The target is an Imm8 family immunity protein from Rhizobium.

Target sequence: MKAKVTKIRPLNFSFDGYTPENVSHFYFPAEALIGPEDNDGAEIFSFEVSSPSWFAENQLDRPRFARHWIFMDCYDEIALKALIVETVETVESIEGECWEDIATKLSRFMFWEFEDYQPYNP

Starting binder: VSEFIREFFRELPGAVNEEEKKKLEKLIEEFLKEFEEKARESGKPVKKPDVIAAVEEFYQKLQSNGIDDPIVIFAGIKYVRKQLLRMLR

Co-folded model of the target and the binder:
């Protein structure tokens, strides 16, 4: 099956007309809405974006994994969106049969809202 | 509940404001308790649109309480969404 990216948005601002104060030293969390191409439903895949310089200054007070993280030397909205779309295209070319298979593969890159989902059991 | 929230926040970087961490923890506990009570009283199953609306409400509650650090906001949103999704029927 094929998947589509319907929207990519930052959590705390709008891309429209936005430029960080320092294009080489920045951070923001964001979401991608991704779902089956033939369906209006989309699920949330979230991630963090920063320059390596920001990450080093703000995250490396101790060793840690950079899970679900995108690095860019310079802020570039077009390049960010292209990476997300390319990632989705790469995953769907590797034998995904259903949406859950695709979403599980995408969770290697972004935090899938249903990652390790444990439904409520009354 | 607060023990799970504390474990989750141990992953936050040391540069994050400790006062905002404590405020976030309190807001999360209060918000989830209120949501669970309302869901129980309604008797209706929780659906994905209910979760979407609740996450948006929680975001606005963070803003009204002066939480503006995007690291803290993102941590809170992820945690709240995850807990609410566990209630889907």
């Amino acid at each position: 099956m094929k998947a589509k990216v319907t929207k990519i948005r930052p959590l705390n601002f709008s891309f429209d007309g936005y430029t960080p104060e320092n294009v080489s030293h920045f951070y923001f969390p964001a979401e991608a809405l991704i779902g089956p191409e033939d369906n209006d439903g989309a699920e949330i895949f979230s991630f963090e974006v920063s320059s390596p310089s920001w990450f080093a200054e703000n995250q490396l007070d101790r060793p840690r994994f950079a899970r679900h993280w995108i690095f860019m030397d310079c802020y570039d909205e077009i390049a960010l969106k292209a990476l997300i779309v390319e990632t989705v295209e790469t995953v769907e070319s590797i034998e995904g049969e259903c949406w859950e298979d695709i979403a599980t593969k995408l969770s290697r890159f972004m935090f899938w809202e249903f990652e390790d989902y444990q439904p409520y059991n009354p | 509940v607060s023990e799970f929230i504390r474990e989750f926040f141990r992953e936050l970087p040391g540069a994050v404001n400790e006062e905002e961490k404590k405020k976030l923890e309190k807001l999360i506990e209060e918000f989830l308790k209120e949501f669970e009570e309302k869901a129980r009283e309604s008797g209706k199953p929780v659906k994905k649109p209910d979760v979407i609306a609740a996450v948006e409400e929680f975001y606005q509650k963070l803003q009204s309480n002066g939480i503006d650090d995007p690291i803290v906001i993102f941590a809170g949103i992820k945690y709240v969404r995850k807990q609410l999704l566990r209630m889907l029927r």

Every structure and binding effect described here is a computed estimate that only experiment could confirm.

In simulations of the complex, the K78→R design is predicted to bind about as favorably as its parent, the starting binder. Lysine and arginine both rest against target F111 from this site on binder helix 4, which suggests that either long, positive side chain can serve. A hydrogen bond from binder Y59 to the backbone of target L11 disappears at no apparent cost. The parent is kept.

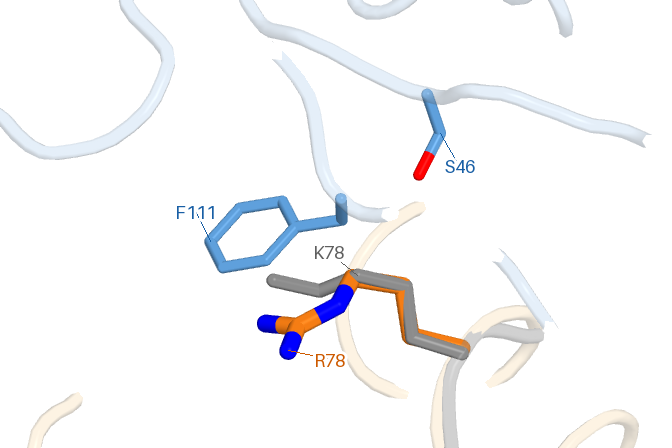
K78→R beside target S46 and F111, with the old side chain in gray, the new one in orange and target residues in blue. Each close-up shows one of several predicted models, with close polar atoms joined by dashes; only those that persist from model to model count as bonds in the text.

With L85→W introduced, the predicted affinity falls sharply. The leucine, on helix 4, lies against target E113 and F114 and makes a backbone hydrogen bond to target Y117. Tryptophan keeps the packing and hydrogen-bonds to E113, but the bond to Y117 is lost. So are the backbone bond between binder R86 and target Y120 and the salt bridge between binder K48 and E113. The large ring probably pushes this part of the interface out of position. Leucine stays.

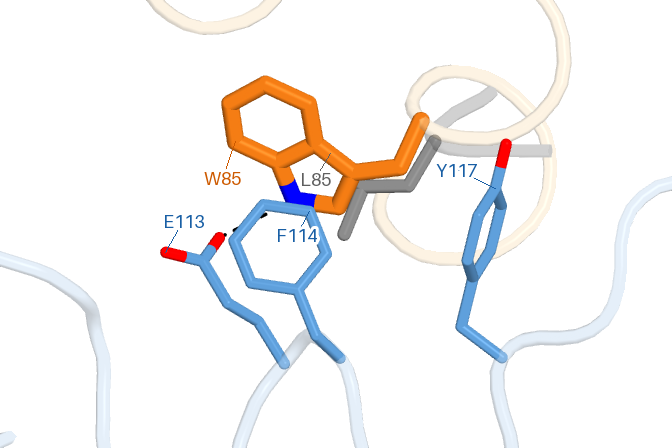
L85→W with target E113, F114 and Y117.

Following R86→H, the binder is expected to hold the target about as tightly as the parent does. R86, at the end of helix 4, bonds to target Y120 backbone to backbone, whereas histidine only grazes target Y117 and Q118. Binder L85 loses its bond to Y117, but binder R89 settles against Y120 and may compensate. The replacement is not carried forward.

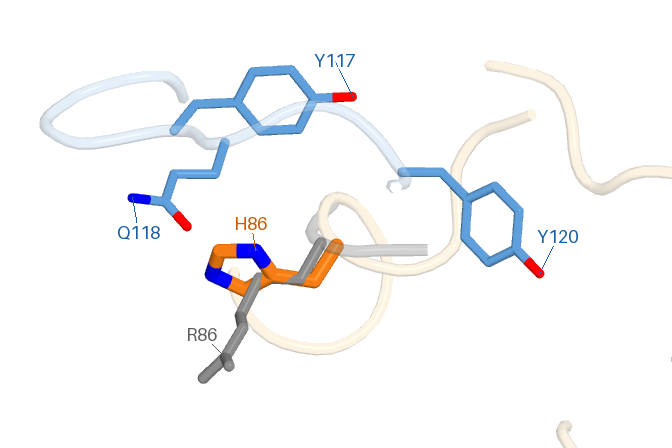
R86→H with target Y117, Q118 and Y120.

The design carrying R10→K + K48→L falls far short of the parent in modelled binding. In the parent, R10 on helix 1 merely brushes target R62, while K48 on helix 3 pairs with the carboxylate of target E113. The variant cannot be placed reliably on the target, so its contacts are unknown. Leucine cannot form a salt bridge, which makes it the likelier cause, although neither replacement is tested alone. Both are dropped.

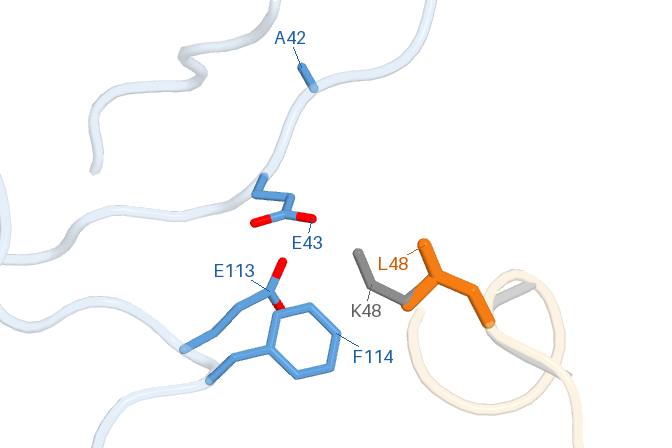
K48→L, laid onto the parent's pose, with target A42, E43, E113 and F114.

With E41→K in place, computed binding stays about level. This position on helix 2 has no lasting contact with the target as either glutamate or lysine, which is presumably why a full charge reversal matters so little. The parent is unchanged.

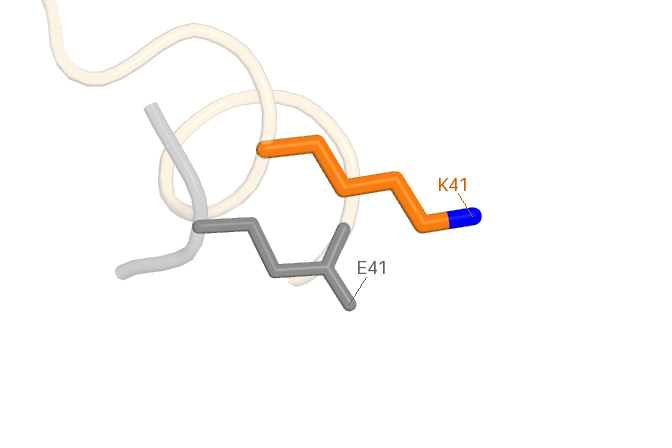
E41→K, with no target residue near enough to be drawn.

When the complex is simulated, the K48→L + I71→E design is predicted to bind far less favorably than the parent. It removes the lysine that pairs with target E113 and puts a charge on helix 4 where isoleucine lies against target Y27 and W54. No dependable bound arrangement emerges. The missing salt bridge and the cost of stripping water from a carboxylate beside aromatic rings could both contribute. Neither replacement is kept.

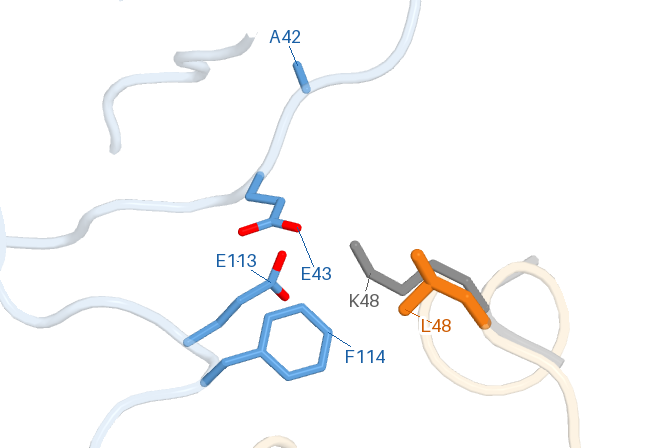
K48→L, superimposed on the parent's pose, beside target A42, E43, E113 and F114.

Once P70→T is introduced, the computed affinity drops steeply. P70 sits at the start of helix 4 against target Y27 and P29, and with threonine there the binder's position on the target becomes uncertain. Proline offers a compact nonpolar ring and suits the first turn of a helix. Threonine brings a hydroxyl and a different shape, which may fit this ring-lined patch poorly. Proline is retained.

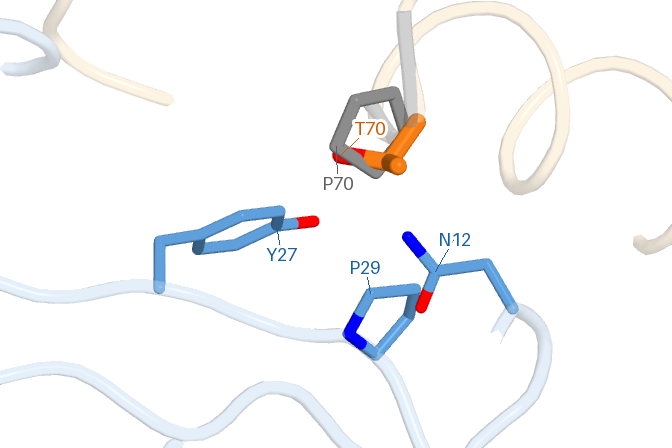
P70→T, laid onto the parent's pose, with target N12, Y27 and P29.

After Y59→F + P70→L, the binder is predicted to hold the target less tightly. Lacking a hydroxyl, residue 59 on helix 3 gives up its hydrogen bond to the backbone of target L11 and makes only glancing contact there. Binder L70 still meets target Y27 and P29 and also reaches N12, so a nonpolar side chain seems better tolerated here than threonine. The loss cannot be assigned to either replacement, and both are discarded.

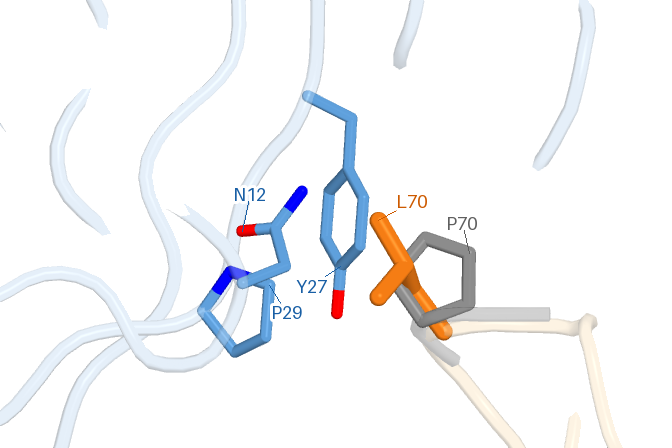
P70→L with target N12, Y27 and P29.

The binder carrying F74→I is predicted to underperform the parent by a wide margin. From helix 4, F74 spreads across target L11, P29, S46, F47 and E48, a surface formed mostly by strands. The isoleucine design has no trustworthy placement. Isoleucine is hydrophobic too, but it is shorter and branched, so the site appears to need the reach and flat face of the ring. F74 remains.

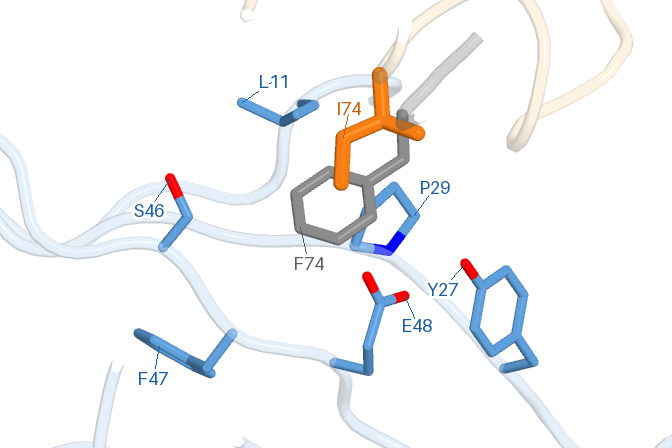
F74→I with target L11, Y27, P29, S46, F47 and E48.

With F74→Q + L88→E in place, predicted binding falls a long way. A polar amide takes the place of the ring on the target's strands, and a carboxylate replaces the leucine in the binder's tail that leans on target F114. The complex is too uncertain to reveal new contacts. Each replacement plausibly sacrifices nonpolar packing, though their shares cannot be separated. The parent stands.

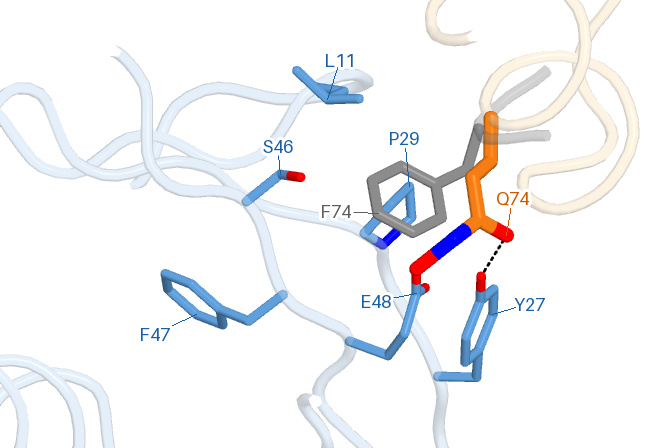
F74→Q with target L11, Y27, P29, S46, F47 and E48.

From simulations, the P13→F + K78→F design is expected to bind much less favorably than the parent. P13, in the loop after helix 1, ordinarily touches target Q59, and binder K78 lies against target F111. No reliable complex is found with phenylalanine at both sites. Removing proline may loosen the loop, and a rigid ring may not fit where lysine does, but either explanation is conjecture. Both replacements are set aside.

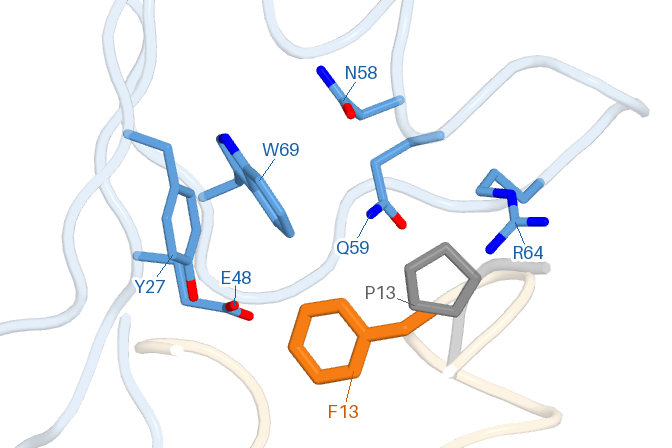
P13→F with target Y27, E48, N58, Q59, R64 and W69.

With A15→T + I52→E introduced, the predicted affinity rises. Binder loop residue 15 only skims target N58, before and after. On helix 3, I52 has no persistent target contact, and the new glutamate lies near the similarly charged target E113. Binder R81 also comes near a like charge, target R9, and binder Y59 loses its hydrogen bond to target L11. These contacts do not explain the gain, and neither replacement can be credited alone. Both are carried forward in the new parent.

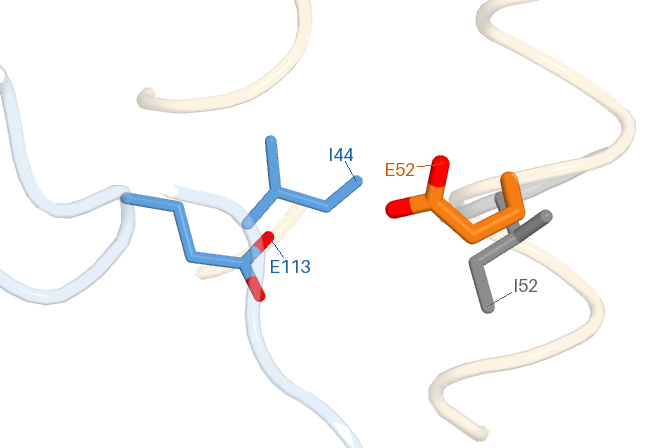
I52→E with target I44 and E113.

Following D69→S, the binder is expected to bind more tightly than this new parent. Residue 69 lies in the loop just before helix 4, and neither side chain engages the target steadily. Elsewhere, binder L12 gains a backbone hydrogen bond to target R64. Binder P70 trades target Y27 for N12, binder F74 trades target F47 for E31, and binder I71 leaves target W54. The benefit is probably indirect, perhaps arising from a small change in how helix 4 sits. This design becomes the parent.

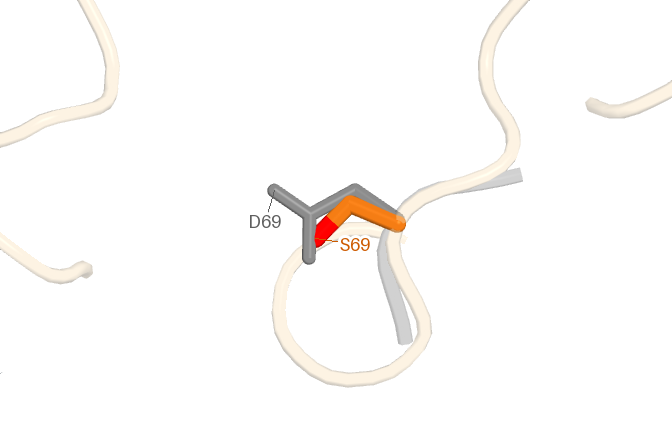
D69→S, with no target residue close enough to be drawn.

The design carrying Y59→V underperforms the parent in computed binding. Although the tyrosine no longer hydrogen-bonds to target L11, it still rests against that residue, whereas valine makes no lasting contact. Binder I73 also loses L11, and binder F74 and K78 lose target E31 and S46 respectively, while contacts with target W54 and F47 return. The tyrosine's bulk seems to help both in reaching L11 and in supporting helix 4. Y59 is kept.

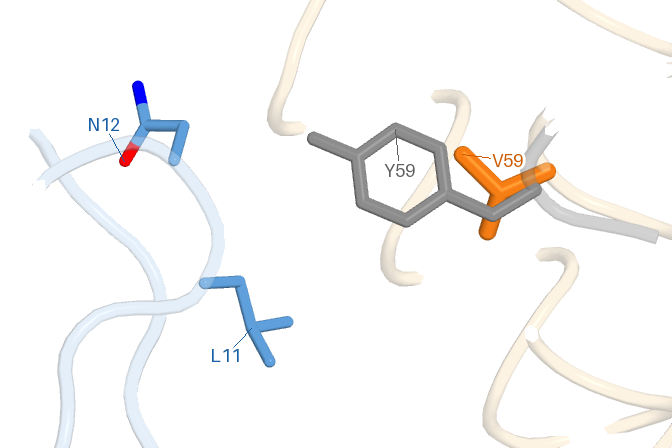
Y59→V with target L11 and N12.

With K78→W in place, modelled binding falls sharply. In the current parent, the lysine lies along target S46 and F111 and forms a salt bridge with target E48. Tryptophan retains only F111, and binder Y59 and I73 come away from target L11. A bulky, neutral ring cannot pair with the carboxylate and probably disturbs the surrounding packing as well. Lysine stays.

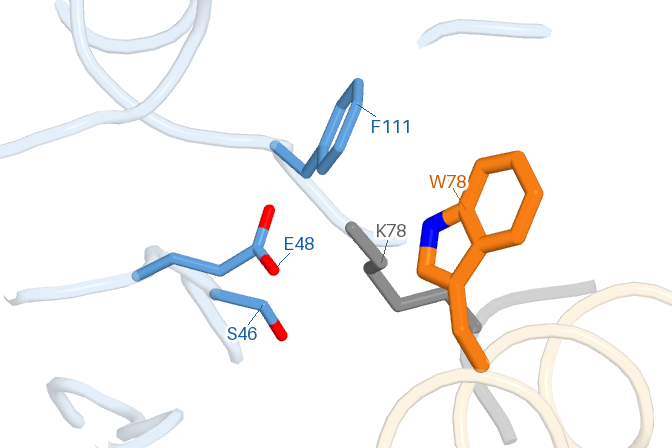
K78→W with target S46, E48 and F111.

In the simulated complex, the I71→E + K78→R design is predicted to bind less favorably than the parent. Binder E71 still touches target Y27. Binder R78 keeps target F111 and hydrogen-bonds to S46 but lacks the salt bridge to E48, and the bond from binder L12 to target R64 is lost. The earlier tolerance of arginine points toward the glutamate, a charge set against an aromatic ring. That result comes from a different parent, however, so arginine may share the cost here. Neither replacement is adopted.

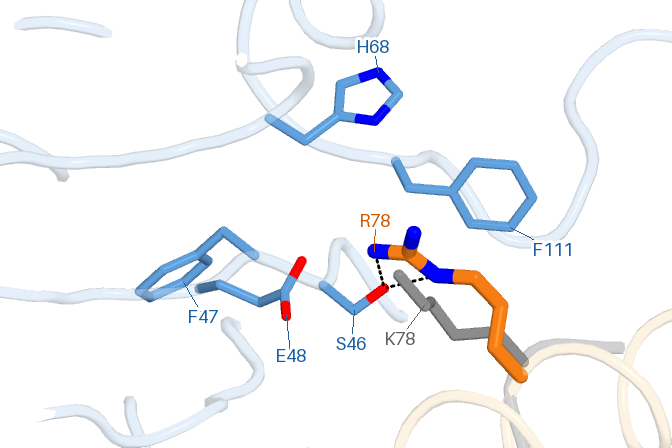
K78→R with target S46, F47, E48, H68 and F111.

With I71→L introduced, the predicted affinity holds about steady. Leucine meets target Y27 as isoleucine does, suggesting that nonpolar character matters more here than the position of the branch. Binder G14 gains a backbone hydrogen bond to target D61, and binder R86 gains packing against target Y120, with no clear net benefit. The parent is retained.

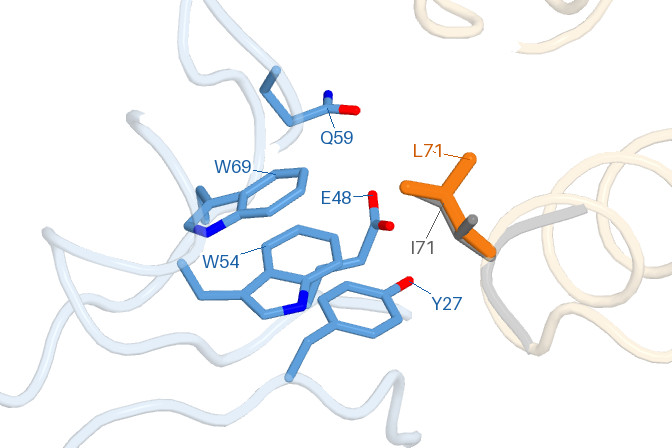
I71→L with target Y27, E48, W54, Q59 and W69.

The best design overall carries A15→T + I52→E + D69→S. It is predicted to bind better than the starting binder, and its interface is modelled with confidence.

Final binder: VSEFIREFFRELPGTVNEEEKKKLEKLIEEFLKEFEEKARESGKPVKKPDVEAAVEEFYQKLQSNGIDSPIVIFAGIKYVRKQLLRMLR

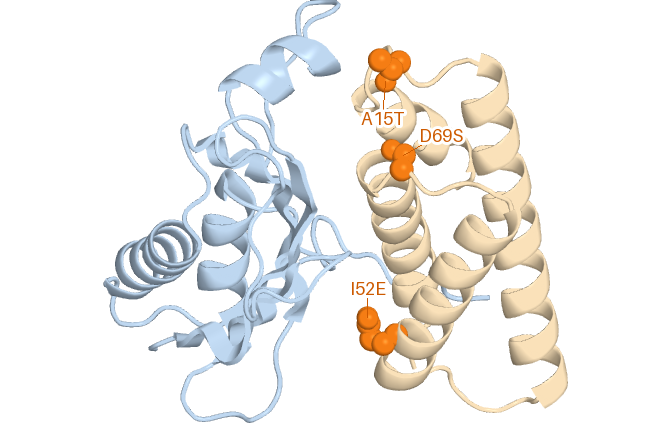
The whole final complex, with the target in pale blue, the binder in pale orange and the side chains of A15→T + I52→E + D69→S as orange spheres.

For this target, the predictions favor an interface carried mainly by binder helix 4. They prefer phenylalanine at 74 over the target's strands, proline at 70 against target P29, and isoleucine or leucine at 71 beside target Y27. Position 78 is best served by a long, flexible, positive side chain near target E48 and F111, and position 85 by a leucine-sized one against target E113 and F114. From helix 3, tyrosine at 59 reaches target L11, and lysine at 48 pairs with target E113, although the evidence for that lysine comes only from paired replacements. The salt bridge from binder R81 to target E31 appears in both the starting and final complexes, but its importance is untested.

The predictions disfavor tryptophan at binder positions 78 and 85, threonine at 70, and smaller aliphatic side chains at 59 and 74. Less certainly, they also weigh against glutamate at the nonpolar contacts 71 and 88. Positions 41 and 86 tolerate the replacements tried. Overall, the predictions favor leaving the central packing residues in place while carrying T15, E52 and S69, at positions that initially have little or no contact with the target.